The starting design is a 90-residue minibinder that sits against Immunity protein 53 of a Streptomyces polymorphic toxin system, pairing its fourth strand with a target strand and laying its third helix over a largely hydrophobic patch. All structures and outcomes here are computed predictions, with no binding measurements behind them.

Target sequence: MVAPDGRDPGTNALAGLVRWYRSQCDGDWEHEYGVRLASLDNPGWHIEVDLLETDAEGRLMPKRRTDDGQGKWLVAWSDGEMFRASCDPGSLPEMLGLFQEFVFHEARGSGSRGAAGAVC

Starting binder sequence: NEEDEEEEAREFLEALAERHRAAGFDAQVRRLDDEERERLGGEAFFSLTVESPDGTKAIFYFTRSNNLEFRFGDVRDEDVVARIFEIAIQ

Co-folded model of the target and the binder:
């Protein structure tokens, strides 16, 4: 899964997640909340992103599940307080890309509350 | 038993640290104290902190369920964080 420009899509998507995280840090949020990315032993990846007190607070996403029956699968949802997703080992770029679409669903203003001097 | 779990976690993280050191990062495995472990829900015994020359940091834990957990520290360059993670999963 190599993009035509030669960059690894997973690396680009992760950097986007980190940029969002950094923009939400305000010196308080990141001490109680955050982002957790972990491996699964079945195998795969799982991510949890706290949404409370971020620009995505309250944003719902009904559970979405795709499974091609050949080892490619992804499940994701948001209850407005947390975005959760899991995927097979090879679909990490897709999972992270889905989060990027989720947080950029509506145009985010530059300089939101998370940009001001946060340490992350 | 707990001593075996601790040693397994340490060995895993030290192997990971060597990969990051080979790539030019400062990588330090450190035992968590009781207070730190409590904050993490008792799931980890050690942390691996990886730091780039520009001061970007990322942290790994190896949990009791044998899962690698990745968290962000200080971030100066988001692409460096992504590179640190990429090295870990190669």
């Amino acid at each position: 899964m190599v993009a035509p420009d030669g960059r690894d899509p997973g690396t680009n998507a992760l950097a986007g997640l980190v940029r969002w995280y950094r923009s939400q840090c305000d010196g308080d949020w990141e001490h109680e909340y955050g982002v957790r990315l972990a491996s699964l032993d079945n195998p795969g990846w799982h991510i949890e992103v706290d949404l409370l007190e971020t620009d995505a607070e309250g944003r719902l996403m009904p559970k979405r599940r795709t499974d091609d029956g050949q080892g490619k699968w992804l499940v994701a949802w948001s209850d407005g307080e947390m975005f959760r997703a899991s995927c097979d080992p090879g679909s990490l770029p897709e999972m992270l890309g889905l989060f990027q679409e989720f947080v950029f669903h509506e145009a985010r203003g530059s300089g939101s509350r998370g940009a001001a001097g946060a340490v992350c | 038993n707990e001593e075996d779990e601790e040693e397994e976690a340490r060995e895993f993280l030290e192997a990971l640290a060597e990969r990051h050191r080979a790539a030019g990062f400062d990588a330090q495995v450190r035992r968590l104290d009781d207070e730190e472990r409590e904050r993490l829900g008792g799931e980890a015994f050690f942390s691996l902190t990886v730091e780039s020359p520009d001061g970007t940091k990322a942290i790994f834990y190896f949990t009791r369920s044998n899962n690698l957990e990745f968290r962000f520290g200080d971030v100066r360059d988001e692409d460096v964080v992504a590179r640190i993670f990429e090295i870990a999963i190669q």

Along the strand, binder L68 and F70 form backbone hydrogen bonds with target S39 and L37, while binder F72 nestles among target L17, V18, Y21 and V35. In the following loop, binder V75 leans on target V18. From the helix, binder E78 forms a salt bridge with target R22, binder F85 fits among target L14, L37, W45 and L92, and binder I89 rests on target W45. Each round makes swaps in the baseline, the best binder so far.

Round 1 tries E5D + F70L + I89T, which ranks far lower. No reliable complex is modelled. Binder F70 belongs to the paired strand and I89 covers target W45, so shrinking them may remove useful hydrophobic surface, though neither can be blamed separately. Binder E5 has no lasting target contact. The starting design remains the baseline.

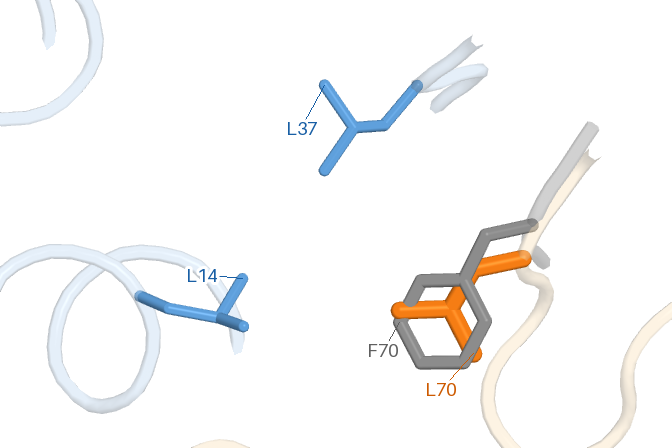
F70L is shown near target L14 and L37, with the old side chain gray, the new one orange and target residues blue. The close-ups each come from a single predicted structure, whose polar contacts are dashed; some don't hold up in repeat predictions, and the text doesn't count them.

In round 2, F70M + F72L is predicted to be beneficial and becomes the baseline. Binder M70 keeps the backbone pairing with target L37. Binder L72 gives up target L17 but retains V18, Y21 and V35, and the backbones of binder L72 and G73 now hydrogen-bond to target Y21. Replacing rigid rings with slimmer hydrophobic side chains may let the strand settle closer.

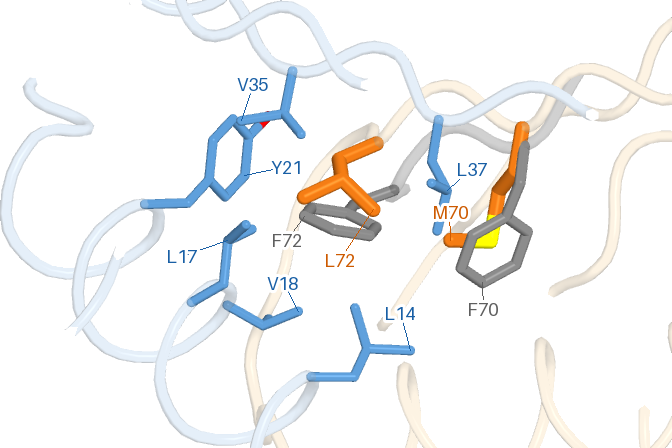
F70M and F72L appear among target L14, L17, V18, Y21, V35 and L37.

Round 3 introduces D74R + D79N, which outperforms the baseline in silico and is kept. Binder position 74 has no persistent target contact with either side chain, and position 79 only grazes target A15 before and after. The binder becomes less negative, but the contacts do not explain the gain.

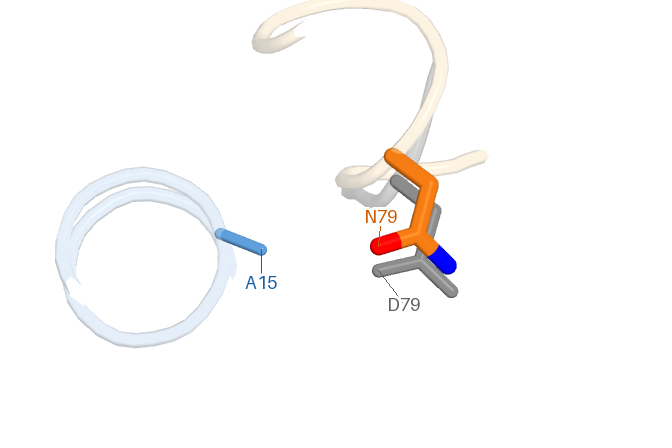
D79N is shown beside target A15.

With R76Q + E78L, round 4 yields a much poorer predicted binder, and the pair is dropped. In the baseline, the backbone of binder R76 hydrogen-bonds to target R22, while binder E78 lies against target A15, V18 and R19 and forms salt bridges with R19 and R22. Leucine cannot pair with those charges, but with no dependable placement for the variant, the cause stays open.

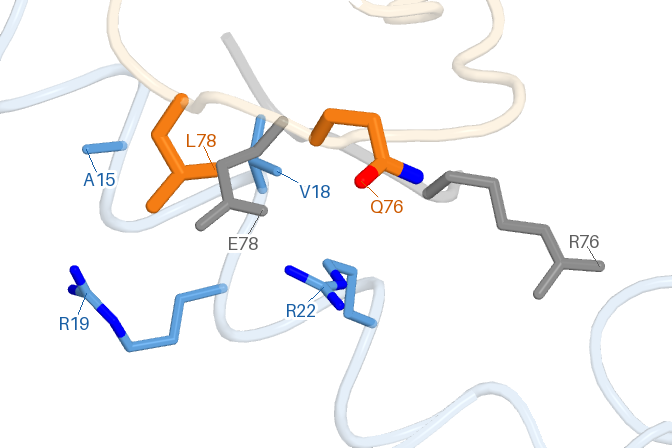
R76Q and E78L are drawn with target A15, V18, R19 and R22.

Round 5 combines F12N + S65G + R76E and ranks higher, so all three carry forward. Binder position 12 has no stable target contact, G65 brushes target D41 as the serine did, and binder E76 only skims target R22, losing the backbone hydrogen bond. Elsewhere, binder N67 gains hydrogen bonds to target S39 and D41. A flexible glycine nearby may help it reach them, although that swap is not tested alone.

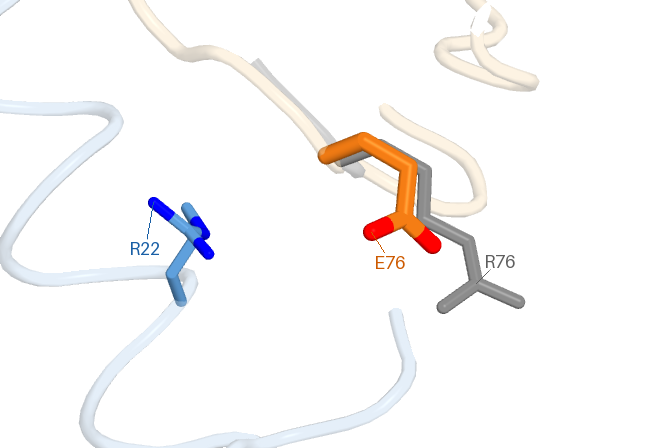
R76E is shown next to target R22.

The swaps of round 6, G65K + R71F + L72Y, are predicted to be strongly deleterious and are discarded. No convincing bound arrangement emerges. Replacing binder R71 removes a positive charge near target R36, which might seem helpful. However, tyrosine adds bulk and a hydroxyl where binder L72 fits against target V18, Y21 and V35, and lysine restricts the loop more than glycine does. Any of the three could contribute.

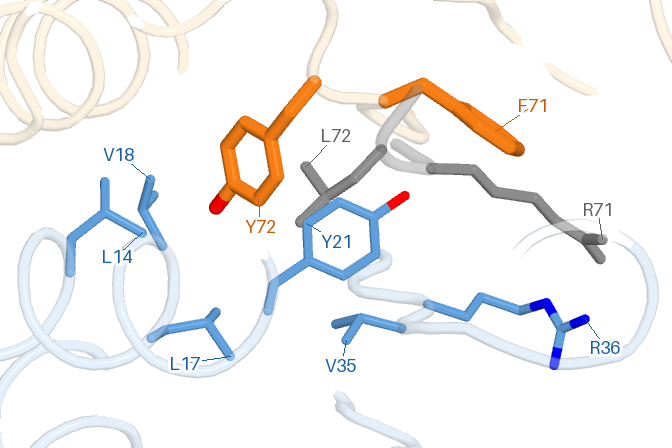
R71F and L72Y appear with target residues including V18, Y21, V35 and R36.

Round 7 tests E69L + I89R, which underperforms in silico and is set aside. Binder L69 still touches target R36 but loses the salt bridge to it and the contact with target A38. Binder R89 stays on target W45 and gains a salt bridge with target D8. The strand adds contacts with target L37 and V35, while binder V75 loses its hydrogen bond to target R22 and binder E86 leaves target T11. The losses apparently outweigh the gains.

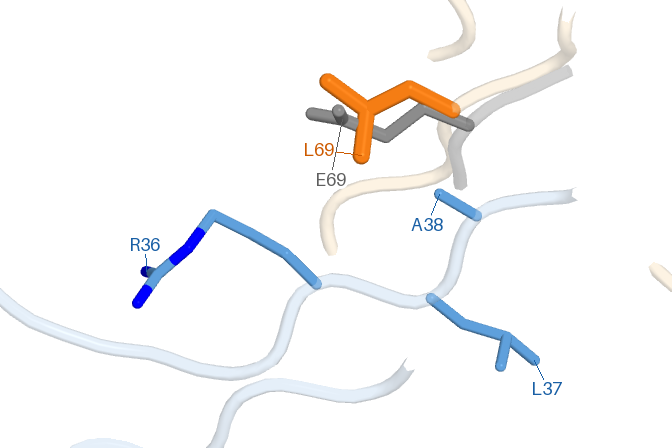
E69L is drawn beside target R36, L37 and A38.

Round 8 brings N67S + G73I + F85N, expected to be a far weaker binder, and the baseline stands. The variant cannot be placed with confidence. Binder F85 fills the hydrophobic patch of target L14, L37, W45 and L92, which a small polar asparagine would probably cover poorly. The other swaps also endanger hydrogen bonds, from binder N67 to target S39 and D41 and from binder G73 to target Y21.

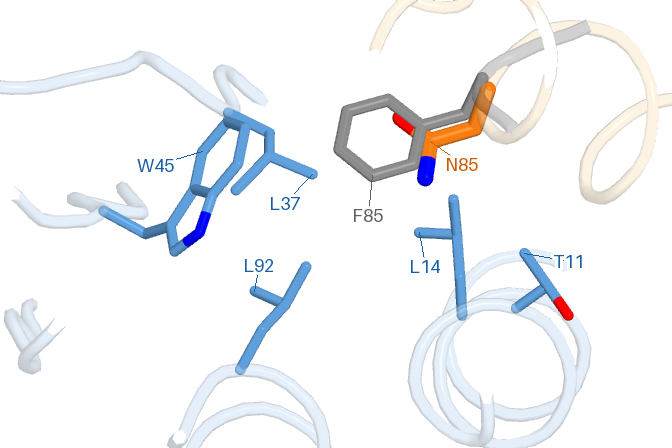
F85N, with the variant laid onto the earlier design's pose, is shown among target T11, L14, L37, W45 and L92.

In round 9, E35D + I59Y + E78P gives a better predicted binder and a new baseline. Binder positions 35 and 59 make no lasting target contact. Binder P78 forfeits the salt bridges but sits against target A15, V18, R19 and R22. Proline often suits the beginning of a helix and offers a compact nonpolar surface. Whichever swap drives the gain, those salt bridges appear dispensable, so their loss alone is an unlikely explanation for round 4.

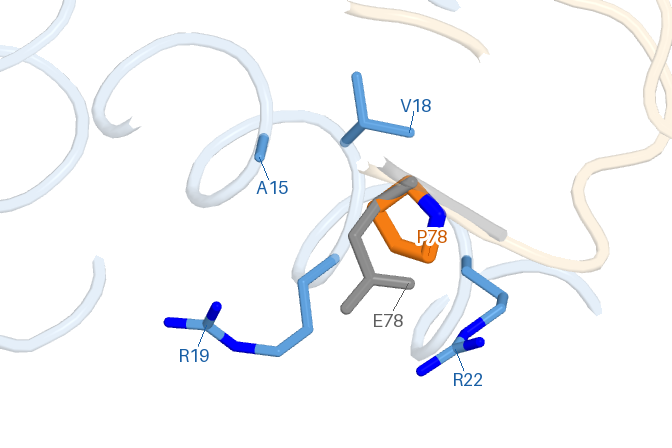
E78P appears with target A15, V18, R19 and R22.

Round 10 applies G73L + E86R, which ranks far lower and is not kept. Its position on the target is unresolved. In the baseline, the backbone of binder G73 hydrogen-bonds to target Y21, and binder E86 rests on target T11. Both leucine here and isoleucine earlier accompany large losses, suggesting little room at position 73, although neither is tested alone.

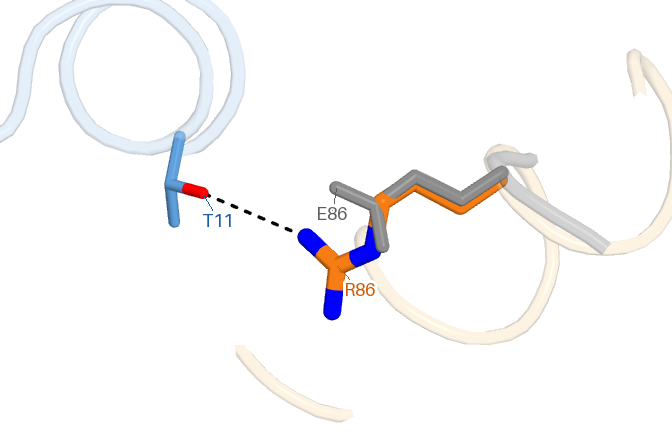
E86R is shown near target T11.

For round 11, V75T + A82Y + F85H is predicted to be highly deleterious, leaving the baseline unchanged. There is no trustworthy complex to inspect. Threonine adds polarity where binder V75 meets target V18, Y21 and R22, and tyrosine may crowd the spot where binder A82 meets target T11. Histidine, like asparagine before it, is probably too polar for the patch under binder F85.

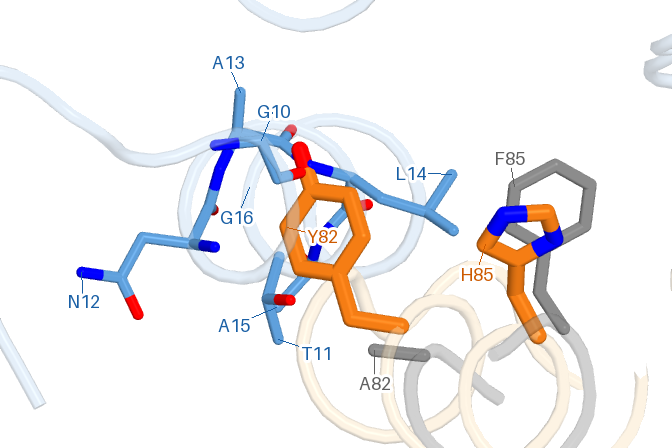
A82Y and F85H, with the variant overlaid on the earlier design's pose, are drawn along target G10 through G16.

Round 12 makes A44F + A58V, which outperforms the baseline in silico and replaces it. Neither position holds a steady contact with the target, before or after. Binder M70 nevertheless gains packing against target L14 and L37, while binder E86 loses its contact with target T11. The effect is presumably indirect, perhaps through an adjustment of the binder's own fold.

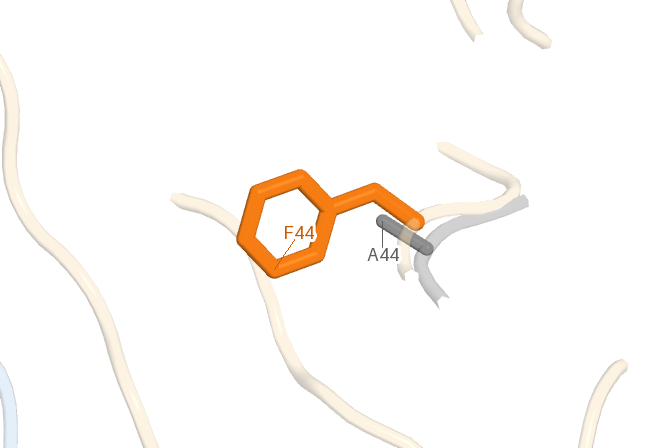
A44F is shown with no target residue close enough to draw.

In round 13, N66I + L68V is predicted to be neutral, so the baseline stays. Binder I66 makes only glancing contact with target S39, and binder V68 preserves leucine's backbone hydrogen bonds to that residue. Binder E69 gains contact with target R36. Binder N67 loses its packing against target S39 and L40 but keeps its hydrogen bonds, which may be what matters more.

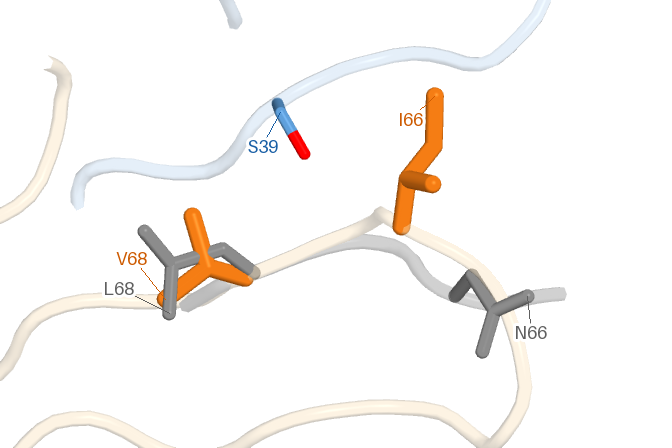
N66I and L68V appear beside target S39.

Round 14 changes the same positions with N66Y + L68D, ranks far lower and is rejected. Binder Y66 just reaches target D41, binder D68 still pairs with the backbone of target S39, and binder E69 again meets target R36. This time binder N67 loses its hydrogen bond to target S39 as well as its packing. That difference may matter, as may aspartate's charge and poor fit to strands.

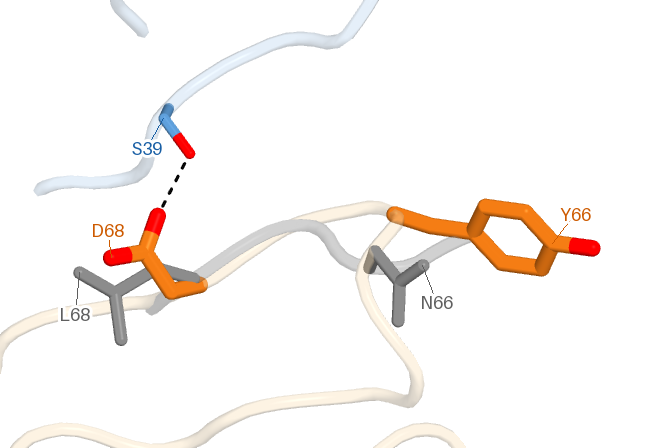
N66Y and L68D are drawn with target S39.

The round 15 variant, E69Y + R71N + V75R, is expected to be a much weaker binder and goes no further. It finds no well-defined seat. In the baseline, binder E69 and R71 lie against target A38 and R36, and binder V75 tucks against target V18, Y21 and R22. An arginine there could be both too long and repelled by target R22, though the strand swaps may share the blame.

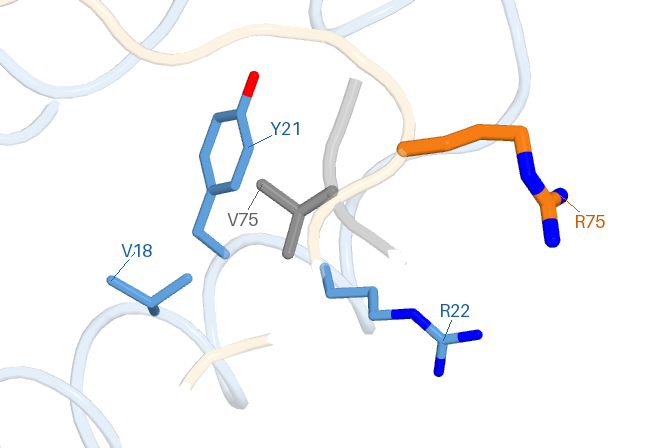
V75R, with the variant placed on the earlier design's pose, is shown near target V18, Y21 and R22.

Round 16 tries L68R + E69V + A82S, which underperforms by a wide margin in silico and is dropped. Binder R68 keeps the backbone bonds to target S39, binder V69 still touches target A38, and binder S82 adds a hydrogen bond to the backbone of target T11. Yet binder N67 loses its hydrogen bonds to target S39 and D41. As in round 14, disturbing this unchanged neighbour plausibly contributes.

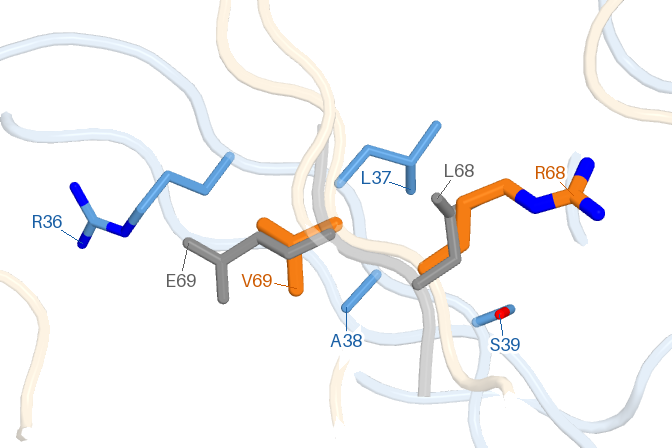
L68R and E69V appear along target R36, L37, A38 and S39.

In round 17, V75M + V81I is a far poorer predicted binder and is not adopted. No binding mode is modelled reliably. Both binder valines press against target V18 in the baseline, and both replacements are hydrophobic but larger. The likely inference is that at least one site has little room to spare.

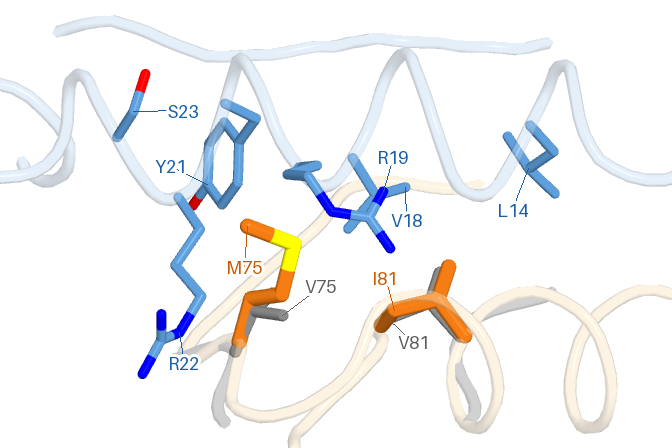
V75M and V81I are drawn with target L14, V18, R19, Y21, R22 and S23.

The best design overall is the baseline from round 12, carrying F12N + E35D + A44F + A58V + I59Y + S65G + F70M + F72L + D74R + R76E + E78P + D79N. It ranks far higher than the start, and its interface is predicted with confidence.

Final binder sequence: NEEDEEEEARENLEALAERHRAAGFDAQVRRLDDDERERLGGEFFFSLTVESPDGTKVYFYFTRGNNLEMRLGRVEDPNVVARIFEIAIQ

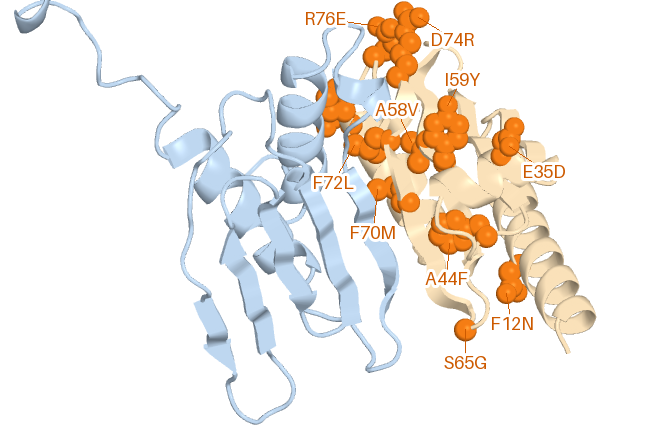
The whole final complex shows the target in pale blue and the binder in pale orange, with side chains that differ from the start as orange spheres.

The predictions favor a binder that pairs with the target's strand and covers the hydrophobic surface beside it. The backbones of binder positions 68 and 70 pair with target S39 and L37, with leucine or valine acceptable at 68, and binder N67 supplies polar contacts to target S39 and D41. Methionine at binder position 70 together with leucine at 72 is preferred to phenylalanines, followed by glycine at 73 beside target Y21. Compact binder V75, P78 and V81 surround target V18, while aromatic binder F85 and aliphatic I89 cover the patch around target W45.

Because the swaps come in groups, the cautions are inferences. The predictions favor avoiding polar replacements for binder F85 and I89, charge at position 68, disruption of the N67 hydrogen bonds, and extra bulk at positions 72, 73, 75 and 81. On this surface, a close nonpolar fit appears to count for more than salt bridges.